User: The target is TusB, a subunit of a sulfurtransferase complex from the bacterium Denitrificimonas caeni, and the binder is a nanobody of 113 residues.
Target sequence: MTTLHILNAAAAQSTQLQSCLRFLSAEDAILLCGEAVQALRAQSLAAQQLLACEQTYALYALEEDVLARGIDATAMPVTLVDYPAFVALTLTYTRVNSWT
Starting nanobody: DVQLQASGGGSVQAGGSLRLSCVASQNIRRFIDMGWYRQVPGSQRERVALIDRYNTFYAGSVEGRFTISRDNAKNSIYLQMNNLKPEDSAVYYCRAVGGGIYWGQGTQVTVSS

In silico complex, binder last:
């Protein structure tokens, strides 16, 4: 059973991100979109939390949102996806959980 | 139906090199991403290296020593492992995502002092 966790808003103090990371199962994925992509900024607290998680999760982000904000995500274990690949991810994982 | 065949593991002295290969039964251009993971018994699998259409990523413990690469014509990814340390000993698995989540059977890497 694998879950795709979608984060779409900048969480103040990374509260949504912390909650998501606590409930990750092995082989789950996180997809960042909208303002949530700010978590990819290399010196941010959110980036540190993403890197420190011991669970083996996959990290994705919408390319459009990353590029629009000028974020350099090369230090992060993130795969940038366009909209068709995002749709493919929602069909790859058995559950989709949207965090708002 | 996707199959991944990982190979290239073995025993080597510390400071040595190994090259792992992972051959997919389908065109790897179809995947969103591929990567190498490793597992020591009693621990969770850990991310070692990722490759997608544009970028690569490496775990901090292997950066500068390991190189992931892709050969679309051979439907393969590789992990070149240089300056191996005993801490690198593990079963190495390749993984692909796209239309499903697929794992290879694993290949043992053993690095002796």
């Amino acid at each position: 059973m694998t879950t795709l966790h979608i984060l779409n808003a900048a969480a103040a103090q990374s509260t949504q991100l912390q909650s998501c990371l606590r409930f990750l199962s092995a082989e789950d994925a996180i997809l960042l979109c909208g303002e949530a992509v700010q978590a990819l900024r290399a010196q941010s607290l959110a980036a540190q939390q993403l890197l420190a998680c011991e669970q083996t999760y996959a990290l994705y982000a919408l390319e459009e949102d990353v590029l629009a904000r000028g974020i350099d995500a090369t230090a992060m274990p993130v795969t940038l996806v366009d909209y068709p690949a995002f749709v493919a991810l929602t069909l790859t994982y058995t559950r989709v959980n949207s965090w708002t | 139906d996707v199959q991944l065949q990982a190979s290239g593991g073995g025993s080597v002295q510390a400071g040595g090199s190994l090259r792992l290969s992972c051959v997919a039964s389908q065109n790897i251009r179809r995947f969103i991403d591929m990567g190498w993971y490793r597992q020591v018994p009693g621990s969770q699998r850990e991310r070692v290296a990722l490759i997608d259409r544009y970028n690569t990523f490496y775990a901090g413990s292997v950066e500068g020593r390991f190189t992931i690469s892709r050969d679309n014509a051979k439907n393969s990814i590789y992990l070149q492992m240089n300056n191996l340390k005993p801490e690198d000993s593990a079963v190495y698995y390749c993984r692909a995502v796209g239309g499903g989540i697929y794992w290879g059977q694993g290949t043992q890497v053993t690095v002796s002092s």
Where on the target does the nanobody sit, and how far can the answers be trusted?

Reply: TusB belongs to a complex that relays sulfur for the modification of transfer RNA. Whatever is called a binding effect here is a computer's prediction, the structures are modelled too, and nothing has been measured. The modelled site combines the loop around Pro77, strand residues such as Tyr60 and Thr79, and a helix carrying Leu89 and Thr92. It is largely apolar, with polar groups and acidic Glu27 among them. In the nanobody's CDR1, Ile32 packs against Tyr60 and Leu89, while Asp33 hydrogen-bonds to Tyr60. In CDR2, Leu50 lies on Pro77, Asp52 hydrogen-bonds to Thr79, and Phe57 covers Ala75, Met76 and Pro77. In CDR3, Ile101 reaches Thr2, Thr92 and Tyr93. From the framework, Arg47 hydrogen-bonds to the backbone of Tyr57, and Trp103 meets Glu27.

User: Take two CDR3 glycines first. Is the G98D/G100N variant predicted to bind the target more or less avidly than the template?

Reply: Less avidly, by prediction. Both glycines only graze the target's Thr92. Asp98 adds a light touch on Ala88, Asn100 gains nothing, and Ile101 of the nanobody loses its packing on Thr2. One inference is that side chains added here disturb a loop that relies on small residues. The template stays as it is.

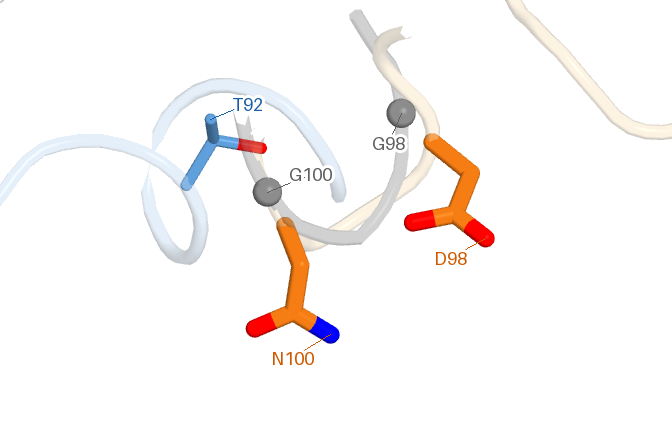
Close-up of G98D and G100N beside the target's Thr92, with old side chains in gray, new ones in orange and the target in blue. In every panel, a dashed line is a polar contact in that particular model; some don't hold up in repeat predictions, and the text doesn't count them.

User: Now L50R in CDR2 with R95N in CDR3. Is the predicted binding weaker than the template's?

Reply: No, comparable binding is predicted. Leu50 packs on the target's Pro77; Arg50 instead hydrogen-bonds to the backbone of Pro77 and to Thr79. Arg95 has only slight contact with Ala58 and Tyr93, and Asn95 has no steady contact. Arginine's long polar side chain probably makes up for the lost apolar packing. Neither mutation is carried forward.

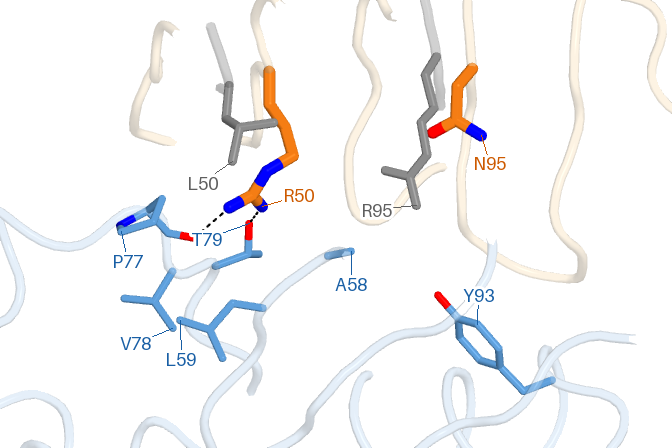
Close-up of L50R and R95N, with the target's Ala58, Leu59, Pro77, Val78, Thr79 and Tyr93.

User: In which direction is I28T/F57H predicted to shift affinity, with one mutation in CDR1 and the other in CDR2?

Reply: Upward; affinity is predicted to rise. Residue 28 has no steady contact before or after. Phe57 packs on the target's Ala75, Met76 and Pro77, whereas His57 keeps Pro77 and hydrogen-bonds to the backbone of Met76 and Val78. Arg47 of the nanobody also gains a salt bridge with Glu54. Histidine likely suits this loop because it can both pack and hydrogen-bond, though the pair is not separated. Thr28 and His57 join the template.

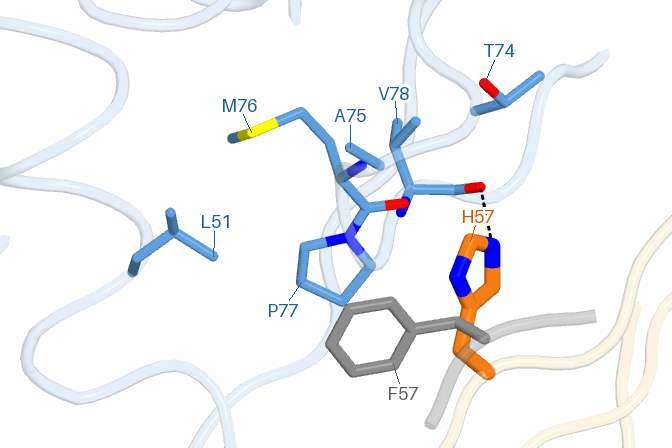
Close-up of F57H, with the target's Leu51, Thr74, Ala75, Met76, Pro77 and Val78.

User: With those two in place, is predicted binding better or worse with R30D in CDR1 and D52T in CDR2?

Reply: Better, according to the prediction. Residue 30 makes no steady contact either way. Asp52 hydrogen-bonds to the target's Thr79 and packs on it; Thr52 keeps only the packing. Asp33, however, now hydrogen-bonds to Thr79 as well as to Tyr60, while His57 drops its bonds to the backbone of Met76 and Val78. With contacts both won and lost, the interface only partly explains the gain. Asp30 and Thr52 are carried forward.

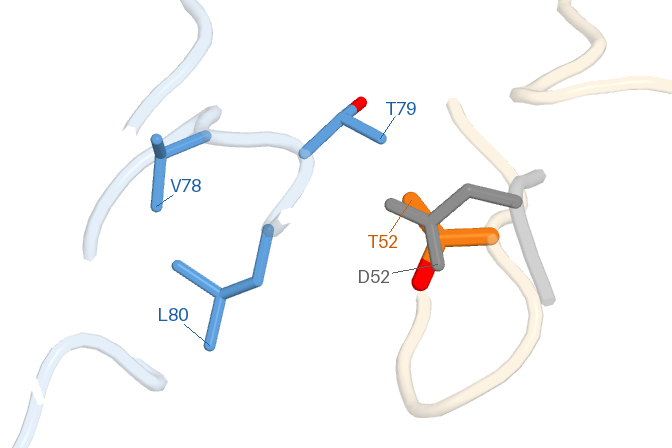
Close-up of D52T, with the target's Val78, Thr79 and Leu80.

User: Asp33 now holds two hydrogen bonds. Is D33E/R95H predicted to bind more or less avidly than this template?

Reply: Much less avidly, the prediction says. Glu33 keeps the hydrogen bond to the target's Thr79 but only packs on Tyr60. Arg95 has light contacts with Ala58, Tyr60 and Tyr93, and His95 holds none steadily. Glutamate has aspartate's charge on a longer side chain, so the extra length may fit poorly, but R95H could share the blame. The template is unchanged.

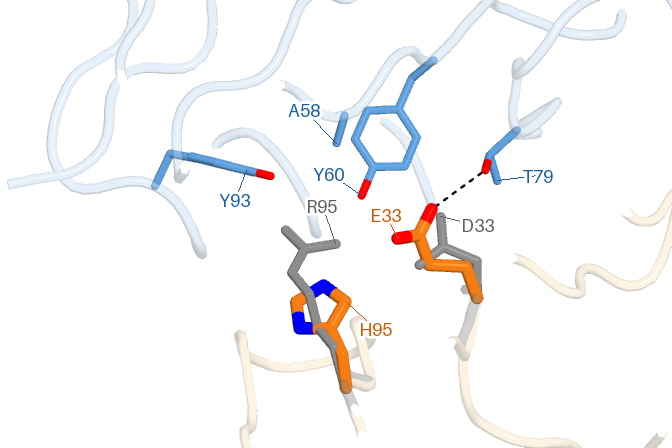
Close-up of D33E and R95H, with the target's Ala58, Tyr60, Thr79 and Tyr93.

User: Further along CDR3, is G99H/I101V predicted to bind less well than the template?

Reply: No; roughly equal binding is predicted. Ile101 packs on the target's Thr92 and Tyr93, and Val101 touches both more lightly. His99 adds slight contact with Ala88 to the one Gly99 already has with Thr92, and the backbone of Gly98 gains a hydrogen bond to Thr92. Valine is still apolar and only a little smaller, which probably keeps the cost low. The template keeps Gly99 and Ile101.

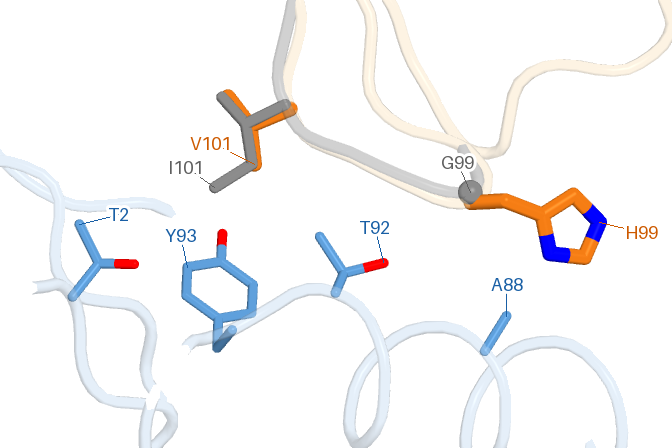
Close-up of G99H and I101V, with the target's Thr2, Ala88, Thr92 and Tyr93.

User: And D33H/I101L, which pairs CDR1 with CDR3: which way is affinity predicted to move?

Reply: Sharply downward, as predicted. His33 retains a hydrogen bond to the target's Tyr60 and packs on Tyr60 and Thr79, but the hydrogen bond to Thr79 is gone. Leu101 keeps Thr92 and Tyr93 and even adds Thr2, so contact at 101 does not account for the drop. Losing aspartate's negative charge is a plausible cause, though the two mutations are not tested apart. Neither is kept.

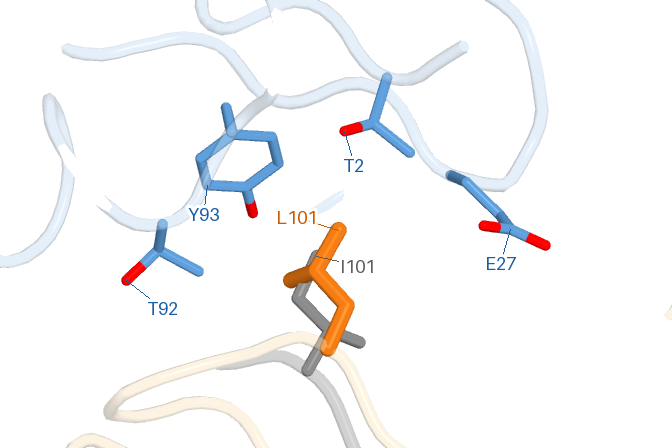
Close-up of I101L, with the target's Thr2, Glu27, Thr92 and Tyr93.

User: Is predicted binding better or worse with Y58L in CDR2 and V97F in CDR3?

Reply: Better, in the model's estimate. Tyr58 has no steady contact, and Leu58 just reaches the target's Glu54. Val97 lightly touches Tyr60 and Leu89, while Phe97 packs firmly on both. Around them, His57 gains a hydrogen bond to Glu54 and Arg95 gains one to Tyr60, whereas Ile32 gives up Tyr60 and Leu89, and Asp33 keeps only Thr79. A larger aromatic side chain probably covers this apolar spot more fully, but the pair shares the credit. Leu58 and Phe97 enter the template.

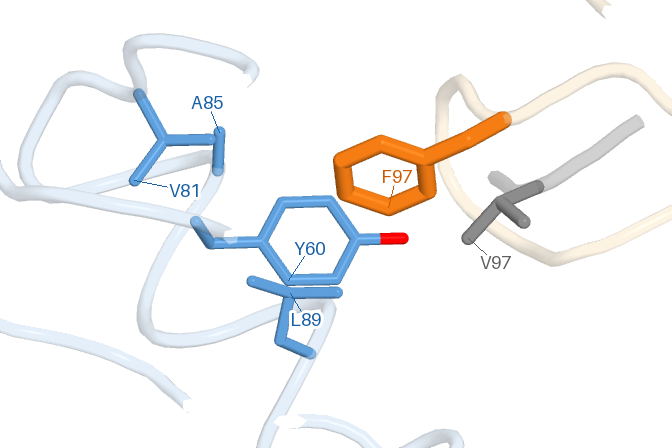
Close-up of V97F, with the target's Tyr60, Val81, Ala85 and Leu89.

User: Against that updated template, is D33G/N55A predicted to bind more or less avidly?

Reply: Far less avidly, by prediction. In the template, Asp33 hydrogen-bonds to the target's Thr79, and Asn55 in CDR2 hydrogen-bonds to the backbone of Thr74. The model finds no reliable placement for the variant, so its new contacts cannot be read. Neither glycine nor alanine has a side chain able to hydrogen-bond, which may be why the interface fails. The template stands.

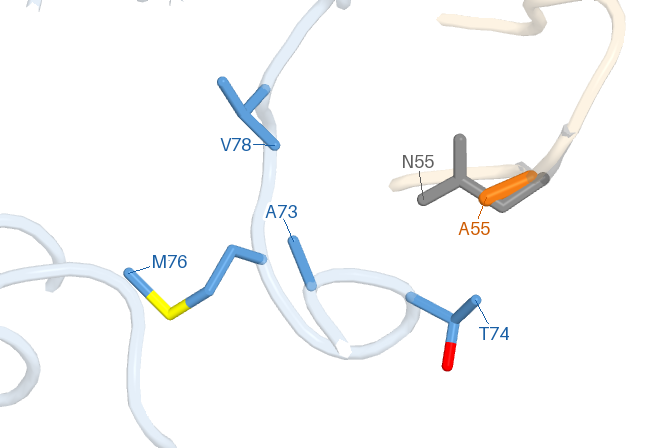
Close-up of N55A, with the variant laid onto the earlier design's pose near the target's Ala73, Thr74, Met76 and Val78.

User: L58A/F97V trims two side chains that have just been introduced. Is the predicted binding weaker?

Reply: No, about the same binding is predicted. Ala58 loses the slight contact with the target's Glu54, and Val97 touches Tyr60, Leu89 and Thr92 only lightly. Tyr54, Asn55 and Arg95 each lose a hydrogen bond. In return, Ile32 packs on Tyr60 and Leu89 again, and Asp33 recovers its hydrogen bond to Tyr60. The recovered CDR1 contacts probably offset the losses, so Phe97 is not clearly essential. Leu58 and Phe97 remain in the template.

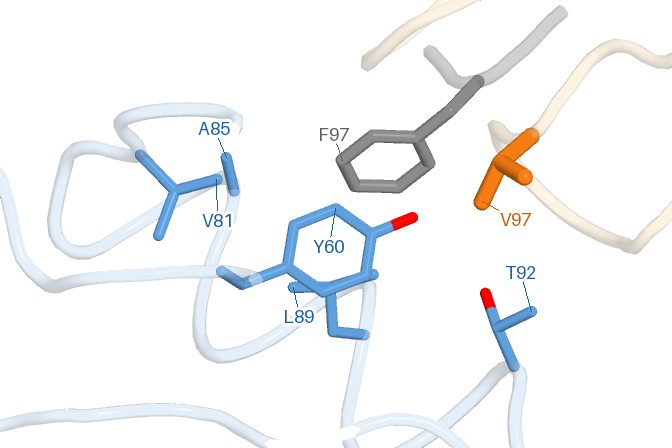
Close-up of F97V, with the target's Tyr60, Val81, Ala85, Leu89 and Thr92.

User: Predict the direction for L50V/G100L, one change in CDR2 and one in CDR3.

Reply: Steeply downward; affinity is predicted to drop a great deal. Leu50 packs on the target's Pro77, but Val50 merely brushes Thr79. Leu100 touches Thr92 no more than Gly100 does. New hydrogen bonds from Ser61 to Gln55 and from the backbone of Gly99 to Thr92 do not rescue the prediction. Valine is probably too short to replace leucine's packing, although G100L may contribute. The template is unaltered.

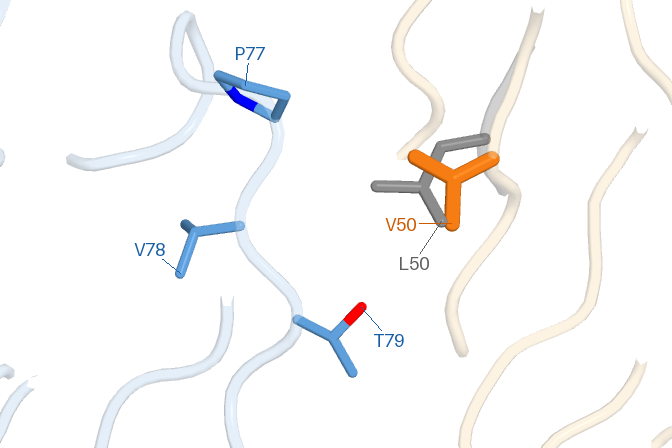
Close-up of L50V, with the target's Pro77, Val78 and Thr79.

User: Is predicted binding better or worse with L50N/Y54A, both in CDR2?

Reply: Much worse, the prediction indicates. Asn50 gives up Pro77 for a faint touch on the target's Thr79. Tyr54 hydrogen-bonds to Glu63, and Ala54 makes no steady contact. Asn55 also loses its bond to the backbone of Thr74, while Arg47 gains a salt bridge with Glu54. A likely factor is that alanine has no hydroxyl to offer Glu63, but the two changes cannot be weighed separately. Both are dropped.

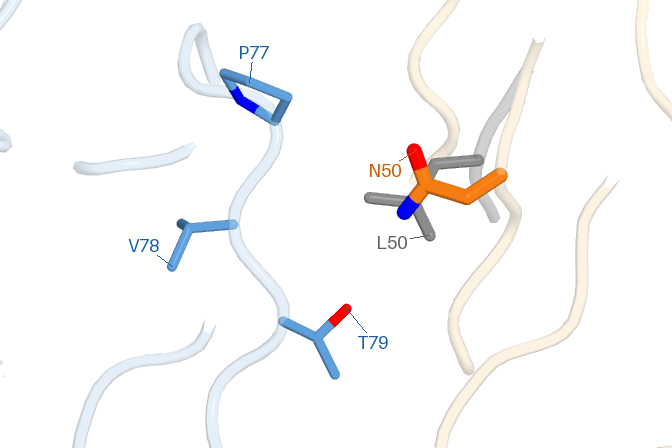
Close-up of L50N, with the target's Pro77, Val78 and Thr79.

User: Is L58D/R95L, again spanning CDR2 and CDR3, predicted to bind more or less avidly than the template?

Reply: Far less avidly, as modelled. Leu58 lies close to the target's Glu54, and Arg95 hydrogen-bonds to Tyr60. The variant has no dependable pose, so what replaces these contacts is unknown. Asp58 would put a negative charge near Glu54, and repulsion is a reasonable suspicion. R95L also removes a hydrogen-bonding side chain, so the blame stays shared. The template holds.

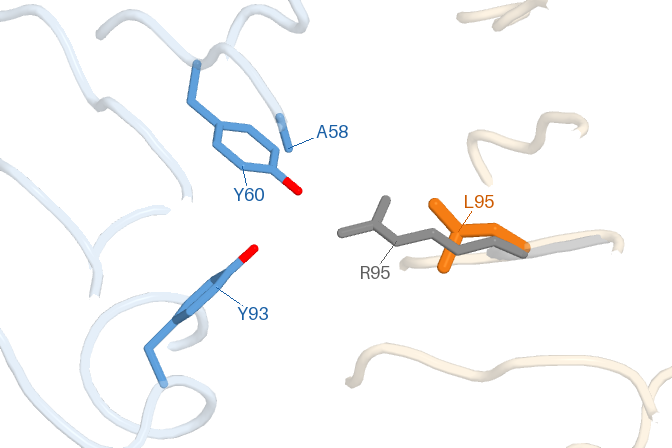
Close-up of R95L, with the variant laid onto the earlier design's pose near the target's Ala58, Tyr60 and Tyr93.

User: What of L50N/R95V? Is it predicted to bind less well?

Reply: Yes, much weaker binding is predicted. The template's Leu50 packs on the target's Pro77, and its Arg95 hydrogen-bonds to Tyr60. Here too the prediction gives no trustworthy arrangement of the variant. Valine cannot form a side-chain hydrogen bond to Tyr60, and asparagine is a poor apolar substitute for leucine; either swap, or both, could be responsible. Leu50 and Arg95 stay.

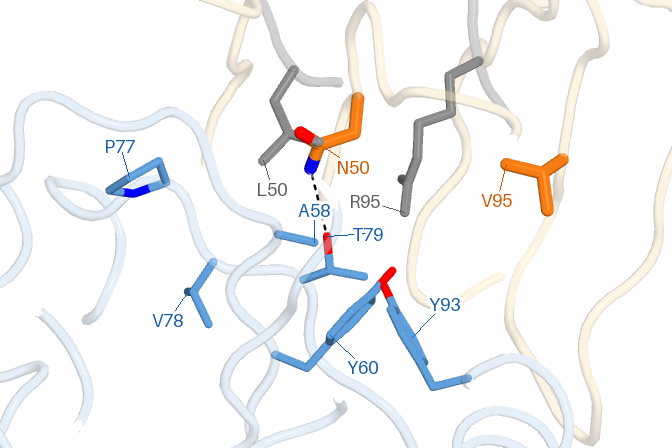
Close-up of L50N and R95V, with the target's Ala58, Tyr60, Pro77, Val78, Thr79 and Tyr93.

User: Predict the direction in which I32V in CDR1 and H57L in CDR2 shift affinity together.

Reply: Strongly downward, by prediction. Ile32 packs on the target's Ala85. His57 hydrogen-bonds to Glu54 and to the backbone of Ala75, and packs on Met76 and Pro77. The variant's position on the target is too uncertain to compare contacts. Leucine could still pack but cannot hydrogen-bond through its side chain, which may explain part of the loss; the share due to I32V is unknown. The template does not change.

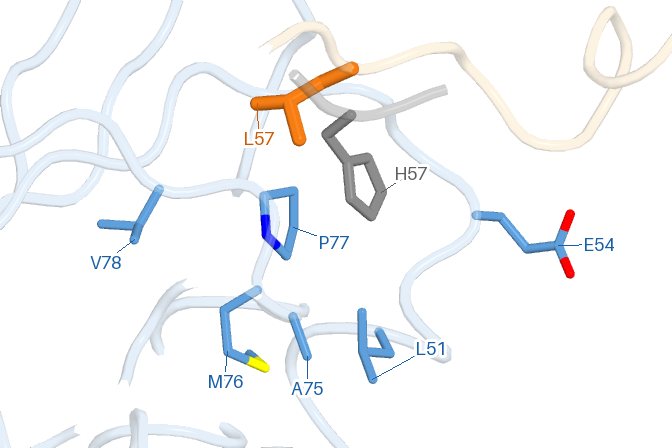
Close-up of H57L, with the target's Leu51, Glu54, Ala75, Met76, Pro77 and Val78.

User: Is predicted binding better or worse with Y54L/H57A?

Reply: Worse, though the predicted loss is less severe than for I32V/H57L. Leu54 exchanges the hydrogen bond to the target's Glu63 for packing on Leu80. Ala57 keeps only the packing on Pro77, losing Met76 and both hydrogen bonds. The loss of polar contacts at the two positions is the likely reason, without showing which counts more. Tyr54 and His57 are retained.

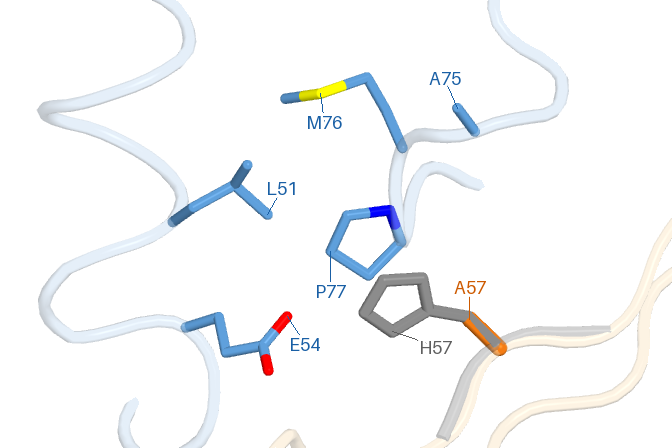
Close-up of H57A, with the target's Leu51, Glu54, Ala75, Met76 and Pro77.

User: Is the D33T/F97R variant predicted to bind more or less avidly than the template?

Reply: Far less avidly, the prediction suggests. Asp33 hydrogen-bonds to the target's Thr79 and packs on it, and Phe97 packs on Tyr60 and Leu89. No firm pose emerges for the variant. A charged arginine is probably a poor replacement for phenylalanine beside Leu89, but D33T alters another contact at the same time. Both mutations are set aside.

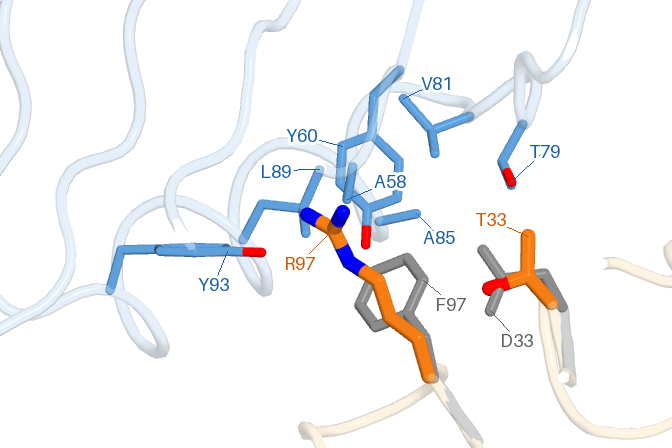
Close-up of D33T and F97R, with the variant laid onto the earlier design's pose near the target's Ala58, Tyr60, Thr79, Val81, Ala85, Leu89 and Tyr93.

User: Is I32M/L50T predicted to bind less well than the template?

Reply: Yes, far weaker binding is predicted. Met32 keeps the target's Ala85 and adds packing on Val81, so its contacts look no poorer. Thr50 has no steady contact where Leu50 packs on Pro77. Threonine is smaller and more polar than leucine, which probably costs that packing, though an effect of I32M cannot be excluded. The template remains.

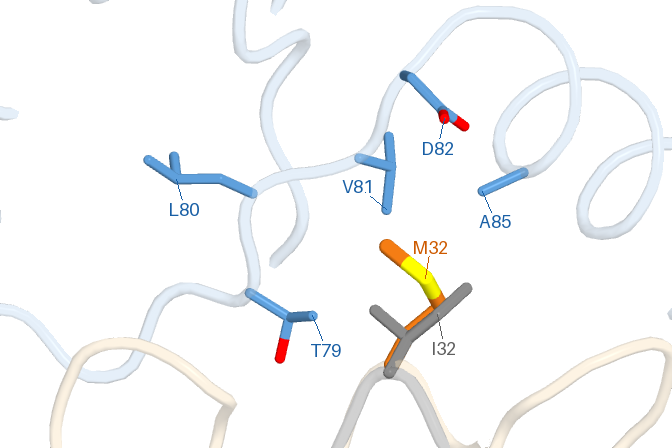
Close-up of I32M, with the target's Thr79, Leu80, Val81, Asp82 and Ala85.

User: And D33Y/Y54F: which way is affinity predicted to go?

Reply: Markedly downward, in the prediction. Asp33 hydrogen-bonds to the target's Thr79, and Tyr54 to Glu63. The modelling cannot place the variant with confidence. Phe54 keeps the aromatic ring but lacks the hydroxyl needed to hydrogen-bond with Glu63, while Tyr33 swaps a small charged side chain for a bulky neutral one. Which matters more is unresolved. The template is kept.

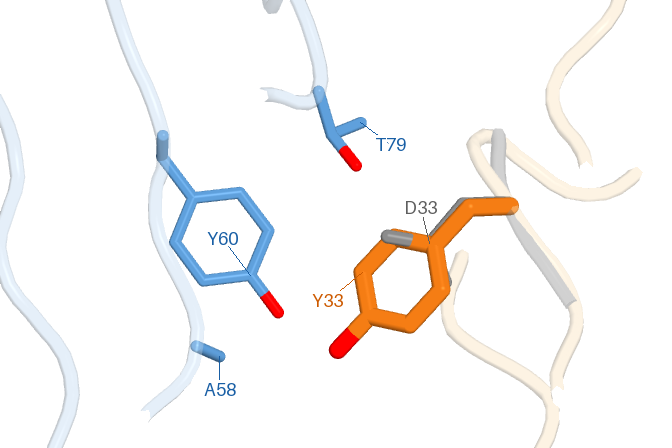
Close-up of D33Y, with the variant laid onto the earlier design's pose near the target's Ala58, Tyr60 and Thr79.

User: Which design comes out best overall?

Reply: The template completed by Y58L/V97F. It carries I28T, R30D, D52T, F57H, Y58L and V97F, and is predicted to bind far better than the starting nanobody.
Final nanobody: DVQLQASGGGSVQAGGSLRLSCVASQNTRDFIDMGWYRQVPGSQRERVALITRYNTHLAGSVEGRFTISRDNAKNSIYLQMNNLKPEDSAVYYCRAFGGGIYWGQGTQVTVSS

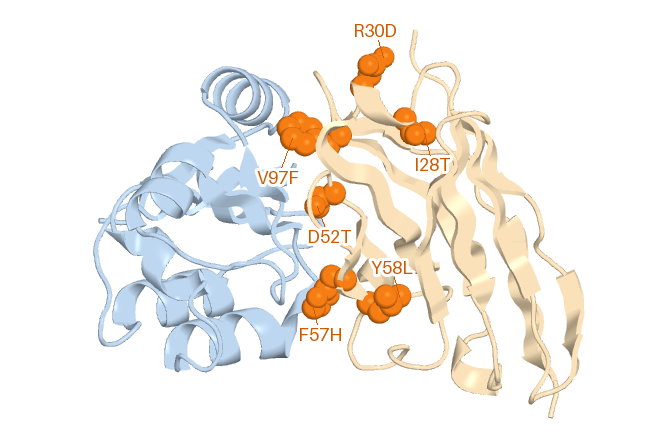
The whole final complex, with the target in pale blue, the nanobody in pale orange and the side chains that differ from the start as orange spheres.

User: What, then, does this target want from a binder?

Reply: The predictions favor a small acidic side chain at binder position 33, facing the target's Thr79 and Tyr60. Glutamate, histidine, glycine, threonine and tyrosine all accompany large predicted losses there, though always with a second mutation.

At position 50, leucine packing on Pro77 is the safest choice. Valine, asparagine and threonine appear only in variants with large predicted losses, while arginine, tried in the earliest template, seems tolerable, probably because it hydrogen-bonds instead.

Position 57 favors a side chain that both packs and hydrogen-bonds along the loop from Ala75 to Pro77 and near Glu54. Histidine does this; phenylalanine, leucine and alanine appear in designs that the predictions rank lower. Tyrosine at 54 is worth keeping for its hydrogen bond to Glu63, and asparagine at 55 for the backbone of Thr74. Yet L58A/F97V loses both bonds at no predicted cost, so neither bond looks indispensable alone.

In CDR3, position 97 favors an apolar side chain against Tyr60 and Leu89. Phenylalanine packs more fully, valine may serve nearly as well, and arginine is best avoided. Arginine at 95 can hydrogen-bond to Tyr60, but evidence for needing it is mixed. Position 101 tolerates isoleucine or valine beside Thr92 and Tyr93; leucine is unresolved. Glycines at 98 and 100 are prudent to keep, while 99 appears more permissive.

At position 58, leucine or alanine is acceptable, but an acid near Glu54 is a risk. Isoleucine at 32 is sensible to keep, although its substitutes were never tested alone. Threonine at 52 packs on Thr79 and leaves Asp33 to hydrogen-bond there. The benefit of Thr28 and Asp30, if any, has no visible explanation at the interface.

In short, the predictions favor apolar packing on Pro77 and around Leu89, joined to well-placed polar groups at Thr79, Glu54 and Glu63. They warn against trimming Leu50 or replacing Asp33.